The target was purine nucleoside phosphoramidase from Escherichia coli.

Target sequence: MAEETIFSKIIRREIPSDIVYQDDLVTAFRDISPQAPTHILIIPNILIPTVNDVSAEHEQALGRMITVAAKIAEQEGIAEDGYRLIMNTNRHGGQEVYHIHMHLLGGRPLGPMLAHKGL

Starting binder: QLEADLSPEEWAARKRKGKRARKKAVKQVLKETGDDEDISDDELLEIVWIVLIDAAKRYGKSAQDFNDMSEAQFVQEVRRHRAAERAARRQ

Predicted starting complex, target first:
């Protein structure tokens, strides 16, 4: 099992990134391939591979991710028009980095949640 | 067309296609120099990340402005990055 991910290096500032928030529990940075005018990833500093791996000891960090999301949404100017928070889990959820992260997406209408081809 | 005007499907398709193509491009460049042995998907993504950020800084543009960079332009930036890394190692 990997001991670190690319996100671990971003948390430690070992590779260039656009960090918009960081404290002792969470780090938030802009996605390099944004899907919306605001596309920010909010992650716990501790490596948790998937949502299936969370436990009660992680609750403070997970809660902080939400309060930080609200703060960033205000700073980004998208709080009033609205935004979407998404966490993807495993292959069917489309998870590609096995360090849990919450997408903050906004700055445009996002459309229906399930507007994929074939529905 | 402004990026804010894209439909959700257009945004999602653009990201999926570009991300996959970017990783393939990095792997192809590494193969050209014999550096593709045992490279993980995470290492490919790291190179993509660094290349896009460095390109944005070099041209005074955001990473989002390079989101639609052509494959050929991206390959050139990967080659620039790899060449700079090789030069730095010889120093």
């Amino acid at each position: 099992m990997a001991e670190e991910t690319i996100f671990s290096k971003i948390i430690r500032r070992e590779i260039p990134s656009d960090i918009v928030y960081q404290d002792d529990l969470v780090t938030a940075f802009r996605d390099i391939s944004p899907q919306a005018p605001t596309h920010i990833l909010i992650i716990p500093n501790i490596l948790i591979p998937t949502v299936n791996d969370v436990s009660a000891e992680h609750e403070q960090a997970l809660g902080r991710m939400i309060t930080v999301a609200a703060k960033i949404a205000e700073q980004e100017g998208i709080a009033e028009d609205g935004y979407r928070l998404i966490m993807n889990t495993n292959r069917h959820g489309g998870q590609e980095v096995y360090h849990i992260h919450m997408h903050l997406l906004g700055g445009r209408p996002l459309g229906p949640m399930l507007a994929h081809k074939g529905l | 067309q402004l990026e804010a005007d894209l439909s959700p499907e257009e945004w999602a398709a653009r990201k999926r296609k570009g991300k996959r193509a970017r990783k393939k491009a990095v792997k192809q460049v590494l193969k050209e120099t014999g550096d593709d042995e045992d490279i993980s998907d995470d290492e490919l993504l790291e190179i993509v990340w660094i290349v896009l950020i460095d390109a944005a800084k070099r041209y005074g543009k955001s990473a989002q402005d390079f989101n639609d960079m052509s494959e050929a332009q991206f390959v050139q930036e990967v080659r620039r990055h790899r060449a700079a890394e090789r030069a730095a190692r010889r120093q």

Every structure and outcome described here was computed, not measured.

## Variant 1

Asp42Tyr swapped a small acid in the binder's second helix for an aromatic ring. The starting design had no reliable placement on the target, so Asp42 had no contacts to read. Predicted affinity fell, and the edit was dropped. The variant was just as hard to place, leaving the cause unknown.

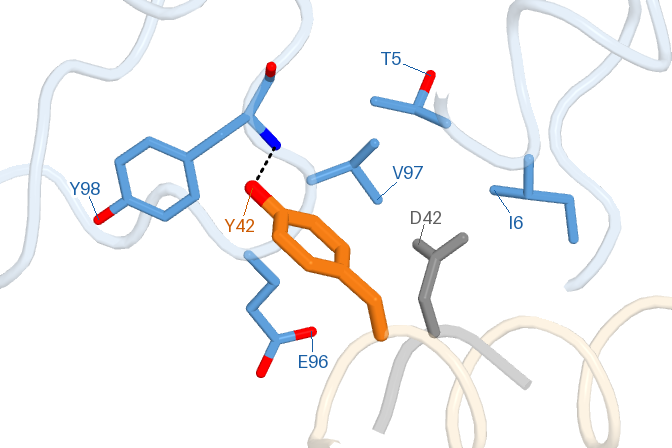
Asp42Tyr near target Thr5, Ile6 and Glu96, with the old side chain gray, the new one orange and target residues blue. These views use one predicted model apiece and draw its polar contacts as dashes; the text goes by what most predictions agree on, which may be fewer bonds.

## Variant 2

Lys15Gly removed a long, positive side chain from helix 1 of the starting design. Computed binding went up, making this the best design so far. The binder now had a defined position, with Gly15 grazing target Pro34 and Ser33. Lysine may have been too bulky beside that loop.

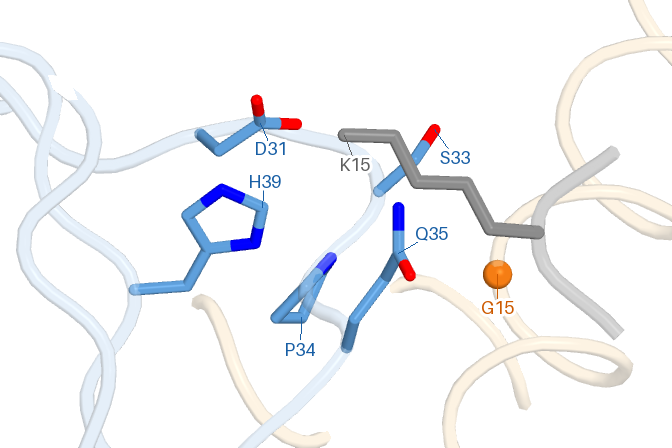
Lys15Gly beside target Ser33, Pro34 and Gln35.

## Variant 3

Asp42Tyr returned alongside Gln64Ala in helix 3. Asp42 had rested against target Ile6, and Gln64 against target Pro37, each hydrogen bonding to its partner's backbone. Predicted affinity fell, and neither edit was kept. The binder's placement became uncertain again, possibly because two anchoring points were disturbed together.

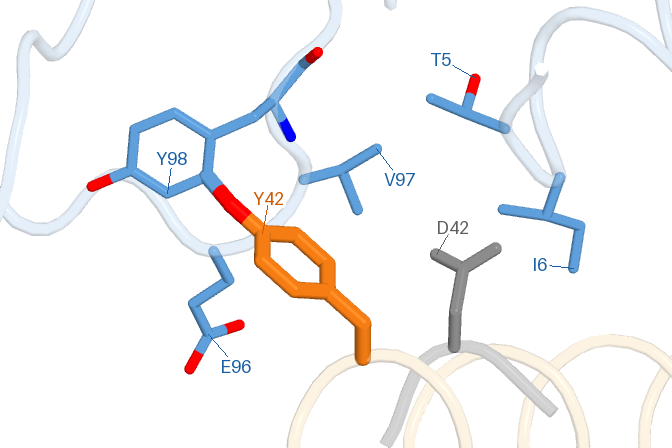
Asp42Tyr near target Thr5, Ile6 and Val97.

## Variant 4

This variant combined Gly15Ala, Asp35Glu and Gln64Ala. Gly15 had skimmed target Ser33 and Pro34, Gln64 had held target Pro37, and the binder's loop residue Asp35 had no steady partner. Computed binding went up, and all three edits were carried forward.

Ala15 now sat against target Gln35, Ala64 only brushed target Pro34, and Glu35 stayed free. Binder Ile50 gained packing with target Pro16, while Asp42 lost its packing with target Ile6. A methyl group at position 15 may have filled a small gap, though it was not tested alone.

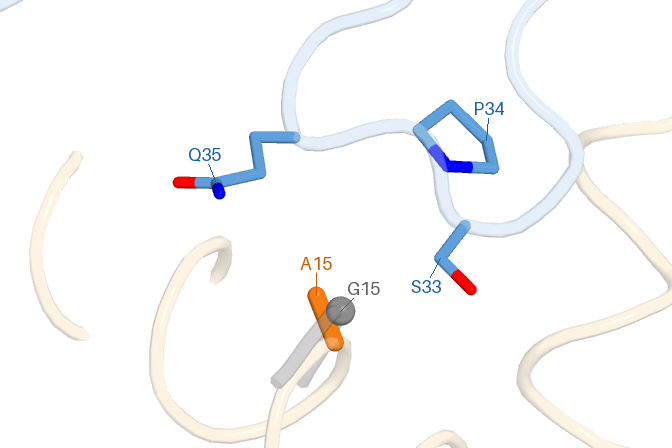
Gly15Ala beside target Ser33, Pro34 and Gln35.

## Variant 5

Next came Ile39Val, Asp42Glu and Ile53Thr. Ile39, in a loop, had no regular contact. Asp42 had bonded to the backbone of target Ile6, and Ile53 in helix 2 had touched target Pro16 and Ile32. Predicted affinity fell, so the set was discarded. Glu42 kept the hydrogen bond and Thr53 reached only Pro16. Binder Pro8 and Arg22 also lost contacts, so the cost may have been spread across the interface.

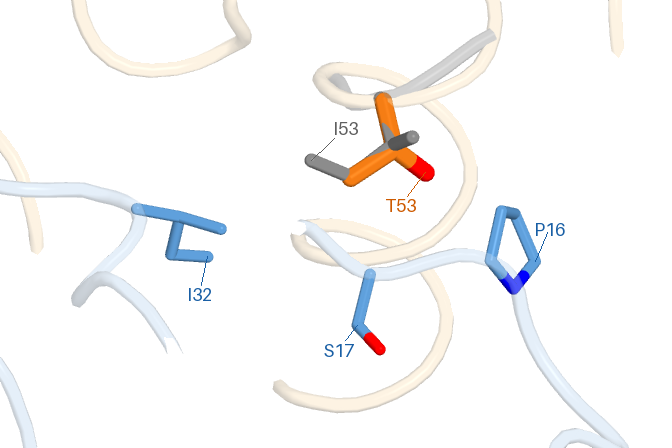
Ile53Thr with target Pro16, Ser17 and Ile32.

## Variant 6

Ala15Asn, Trp49Arg and Ala63Leu were tried together. Ala15 had touched target Gln35, and Ala63 had grazed target Asp31, Ile32 and Pro34. Trp49, in helix 2, had nestled among target Ile6, Ile10, Phe29 and Ile32 while hydrogen bonding to the backbone of target Pro16.

Computed binding went down sharply, and the edits were dropped. No dependable placement remained. A charged arginine would suit that hydrophobic pocket poorly, although the other edits may have contributed.

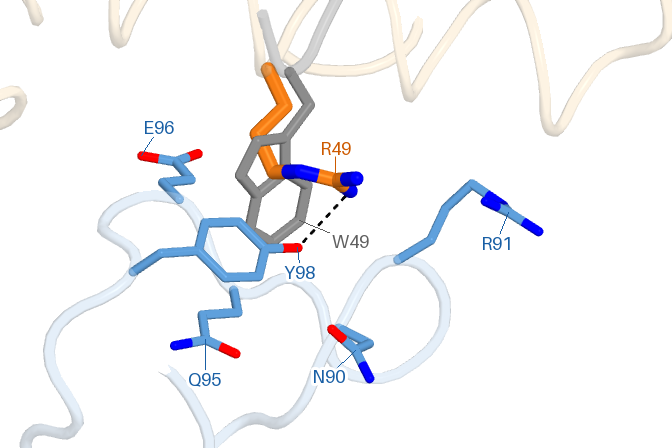
Trp49Arg, with the old binder laid onto the new pose, near target Asn90, Arg91 and Glu96.

## Variant 7

The edits were Ala15Gly, Ile39Val, Ile53Thr and Phe66Ile. Only Ala15, on target Gln35, and Ile53, on target Pro16 and Ile32, had made steady contacts. Predicted affinity hardly moved, and the best design so far stood. Gly15 touched the target only lightly and Thr53 lost Ile32, but new packing by binder Asp42 and Trp49 may have compensated.

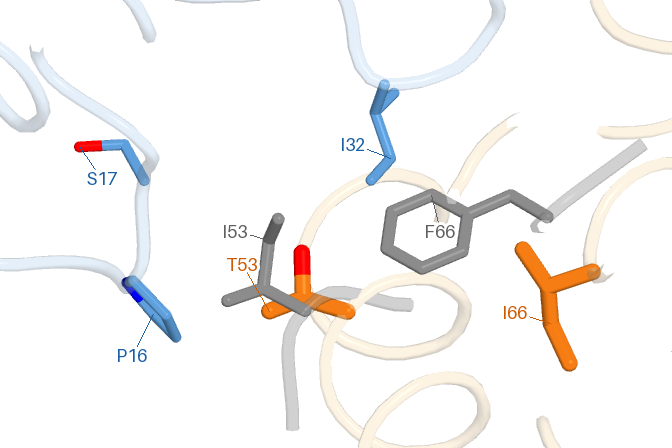
Ile53Thr and Phe66Ile, with target Pro16, Ser17 and Ile32.

## Variant 8

Asp42Tyr was paired with Val48Ile. Asp42 had bonded to the backbone of target Ile6, and Val48 in helix 2 had just reached target Ile32. Computed binding probably went down, and the pair was left behind. Tyr42 hydrogen bonded to target Glu4 and the Thr5 backbone, while Ile48 still only grazed Ile32. The ring also leaned on target Ile6, perhaps displacing binder Glu46, which lost that contact.

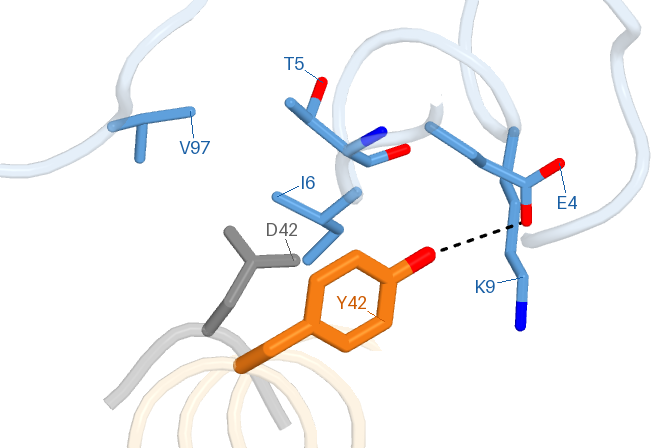
Asp42Tyr with target Glu4, Thr5 and Ile6.

## Variant 9

This set comprised Glu3Leu, Leu45Glu, Trp49Tyr and Asn67Ile. Glu3 had no steady partner, Leu45 had covered target Ile6, Trp49 had filled the hydrophobic pocket, and Asn67 in helix 3 had bonded to the backbone of target Pro34. Predicted affinity fell steeply, and nothing was retained. The binder could no longer be placed reliably. A charge beside Ile6, a smaller ring in the pocket and a missing hydrogen bond were all plausible causes.

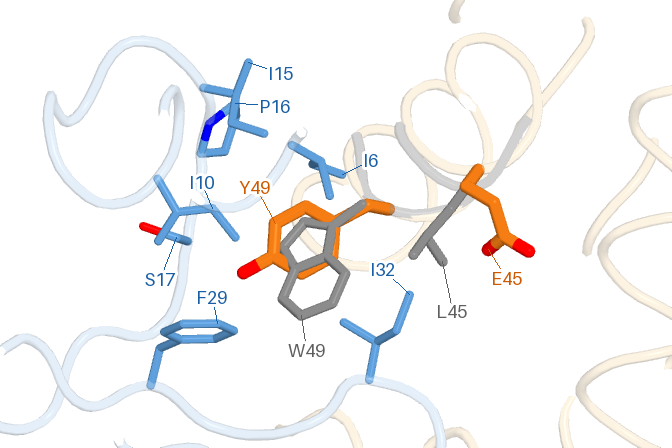
Trp49Tyr and Leu45Glu with target Ile6, Ile10, Phe29 and Ile32.

## Variant 10

Asp42Ser and Glu46Asp shortened two side chains in helix 2. Asp42 had bonded to target Ile6's backbone, while Glu46 had lain against target Ile6 and Lys9, forming a salt bridge with the lysine. Computed binding went far down, and both edits were rejected. No clear pose survived, perhaps because the shorter side chains could not reach their partners, even with the charge at position 46 preserved.

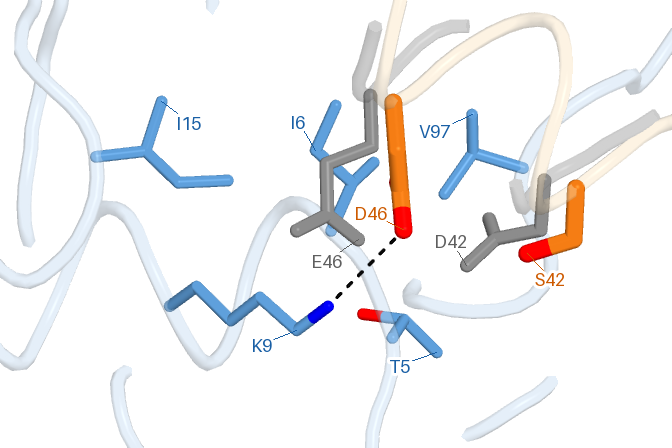
Glu46Asp and Asp42Ser near target Thr5, Ile6 and Lys9.

## Variant 11

Ala13Glu, Leu52Phe, Lys57Arg and Asn67Gln came together. Ala13 had no steady contact. In helix 2, Leu52 had rested on target Ile32 and Lys57 had grazed target Pro16, while Asn67 had bonded to target Pro34's backbone. Predicted affinity rose substantially, and this became the best design so far.

Phe52 stayed on Ile32, and Gln67 added packing on Pro34 to the hydrogen bond. Arg57 bonded to the backbone of target Ser17 and formed a salt bridge with target Asp18, while Glu13 remained free. Greater reach and surface area likely helped, though this variant could not separate the contributions.

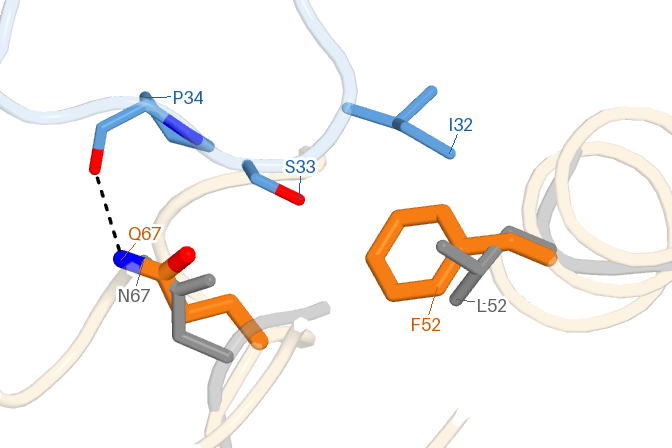
Asn67Gln and Leu52Phe beside target Ile32, Ser33 and Pro34.

## Variant 12

The next edits were Lys19Thr, Trp49Leu and Asp54Phe. Lys19 in helix 1 had formed a salt bridge with target Glu96, Trp49 had occupied its pocket, and Asp54 had brushed target Pro16. Computed binding went down heavily, and the set was dropped. The placement was again uncertain. Leucine is hydrophobic but lacks tryptophan's broad ring and hydrogen bond donor, which may have mattered, as may the loss of Lys19's charge.

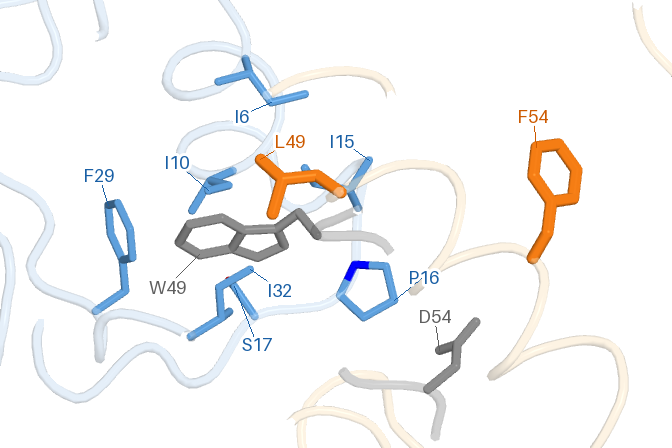
Trp49Leu and Asp54Phe with target Ile6, Pro16, Phe29 and Ile32.

## Variant 13

Lys19Tyr, Leu45Trp, Glu46Val and Ile53Leu all altered interface residues. Lys19 and Glu46 had paired with target Glu96 and Lys9 respectively, Leu45 had touched target Ile6, and Ile53 had spanned target Pro16 and Ile32. Predicted affinity fell a long way, and none was kept.

The new helix 2 residues retained their packing partners, and Tyr19 hydrogen bonded to target Asp31. Both salt bridges were gone, however, which may explain part of the fall.

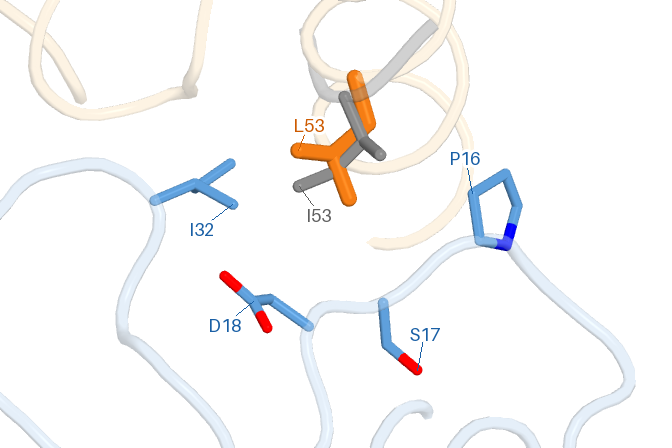
Ile53Leu with target Pro16, Asp18 and Ile32.

## Variant 14

This variant carried Ala21Val, Phe52His, Asp54Glu and Phe66Leu. Phe52 had lain on target Ile32 and Asp54 had skimmed target Pro16, while the other two lacked steady contacts. Computed binding stayed about level, and the edits were not adopted. His52 still covered Ile32 and also bonded to its backbone. New hydrogen bonds from the binder's N-terminal backbone to target Arg108 may have offset lost contacts with target Pro34.

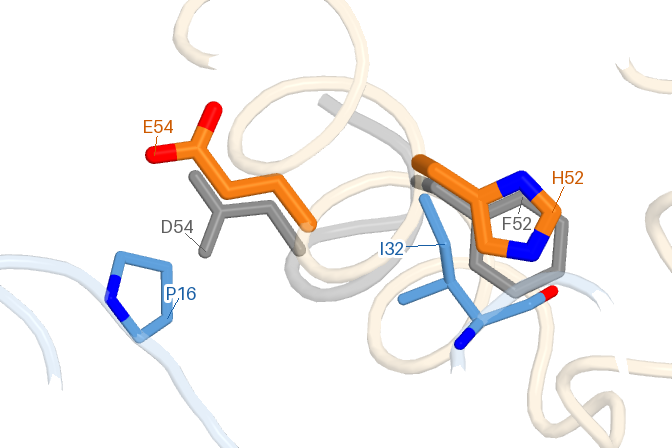
Phe52His and Asp54Glu beside target Pro16 and Ile32.

## Variant 15

Asp42Lys, Trp49Arg and Arg79Leu followed. Asp42 had bonded to target Ile6's backbone, Trp49 had sat in the pocket, and Arg79 in helix 4 had no regular partner. There was a large fall in predicted affinity, and the edits were discarded. As with every other replacement of Trp49, no reliable pose emerged. That pointed to the pocket, though reversing the charge at position 42 could also have hurt.

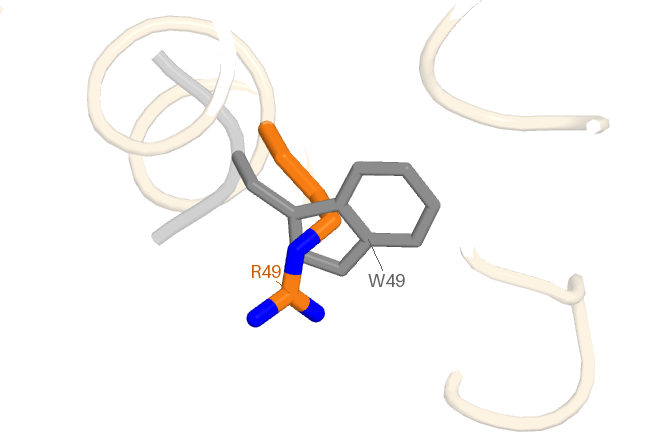
Trp49Arg, with the old binder laid onto the new pose and no target residue close enough to draw.

## Variant 16

Val48Ile and Ile53Thr were combined in helix 2. Val48 had grazed target Ile32, and Ile53 had rested on target Pro16 and Ile32. Computed binding went up slightly, and both joined the best design so far. Ile48 still only brushed Ile32, and Thr53 kept just Pro16. Binder Pro8 gained target Arg108, while Arg57 lost its salt bridge. These contacts did not clearly explain the small gain.

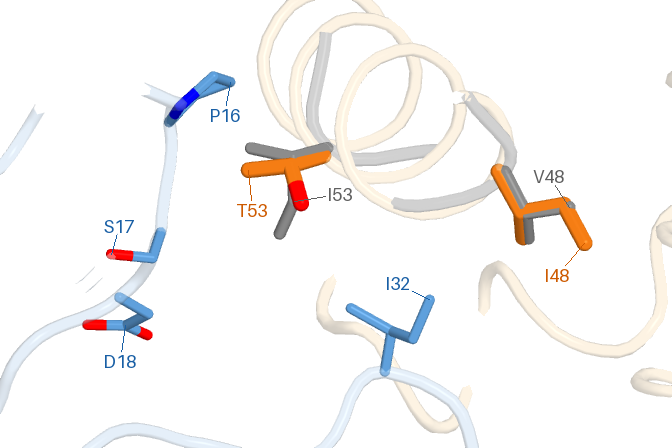
Ile53Thr and Val48Ile with target Pro16, Asp18 and Ile32.

## Variant 17

Leu6Trp, Ile50Thr and Phe52Trp were tested as a group. Leu6, in a loop, had just reached target Arg108, Ile50 had covered target Ile15 and Pro16, and Phe52 had touched target Ile32. Predicted affinity fell sharply, and the group was rejected. Both tryptophans kept the earlier contacts, but Thr50 lost Ile15, and binder Ala63 and Gln67 let go of target Pro34. Less hydrophobic surface at position 50 or crowding at 52 could have been responsible.

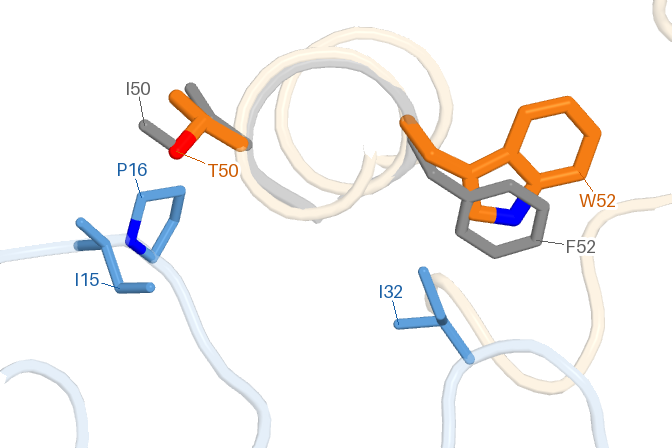
Ile50Thr and Phe52Trp with target Ile15, Pro16 and Ile32.

## Variant 18

Gln67Asn came with Gln73Glu in helix 4. Gln67 had pressed against target Pro34 and bonded to its backbone, whereas Gln73 had no steady contact. Computed binding went down, so both glutamines stayed. Asn67 preserved the hydrogen bond but lost the packing, suggesting that glutamine's extra methylene was useful. An effect of Glu73's charge could not be excluded.

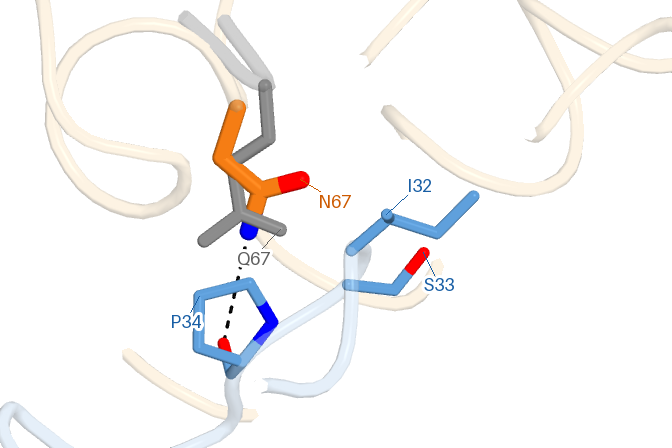
Gln67Asn beside target Ile32, Ser33 and Pro34.

## Variant 19

Phe52Leu, on its own, replaced the ring that had rested on target Ile32. Predicted affinity fell greatly, and Phe52 was retained. Leu52 still touched Ile32, but binder Arg57 and Gln67 lost their hydrogen bonds to the target backbone. The ring may therefore have helped seat helices 2 and 3 so that those bonds could form.

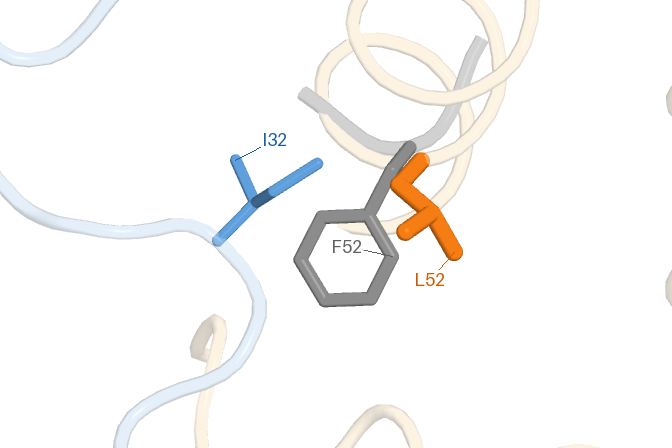
Phe52Leu beside target Ile32.

## What this target wants from a binder

The best design overall was variant 16, with a confidently modelled interface and predicted affinity far above the start. It carried Ala13Glu, Lys15Ala, Asp35Glu, Val48Ile, Leu52Phe, Ile53Thr, Lys57Arg, Gln64Ala and Asn67Gln.

Final binder: QLEADLSPEEWAERARKGKRARKKAVKQVLKETGEDEDISDDELLEIIWIVFTDAARRYGKSAADFQDMSEAQFVQEVRRHRAAERAARRQ

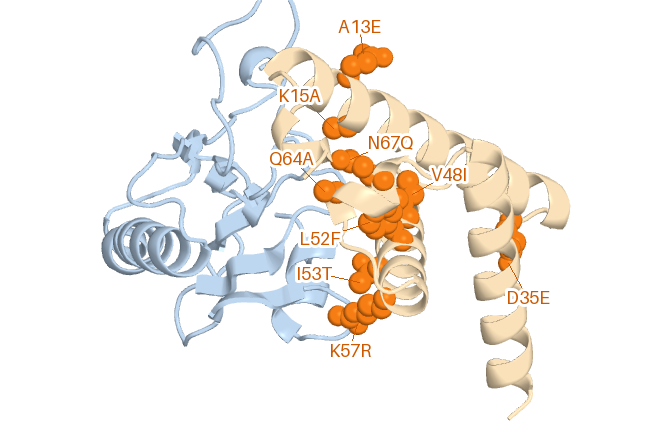
The whole final complex, with the target pale blue, the binder pale orange and side chains that differ from the start as orange spheres.

The predictions favored a hydrophobic face on helix 2, centered on Trp49 in the pocket formed by target Ile6, Phe7, Ile10, Phe29 and Ile32. Beside it, Leu45 covered target Ile6, and Ile50 covered target Ile15 and Pro16. Position 52 favored a modest aromatic ring: phenylalanine clearly beat leucine, and histidine appeared tolerated. Threonine sufficed at 53, though results depended on the accompanying edits.

Around that core, the predictions favored long polar side chains: Lys19 and Glu46 for salt bridges to target Glu96 and Lys9, and Arg57 and Gln67 for the backbone of target Ser17 and Pro34. Binder Pro8, Trp11, Arg22 and Ala63 also met the target's loops, although the first three were never varied. Position 15 did best when small.

The changes to avoid, by these predictions, were replacing Trp49, putting charge into the hydrophobic core, and shortening the salt-bridging residues, though that evidence came from combined edits. Asp42 also seemed best left alone, since no variant that replaced it improved computed binding.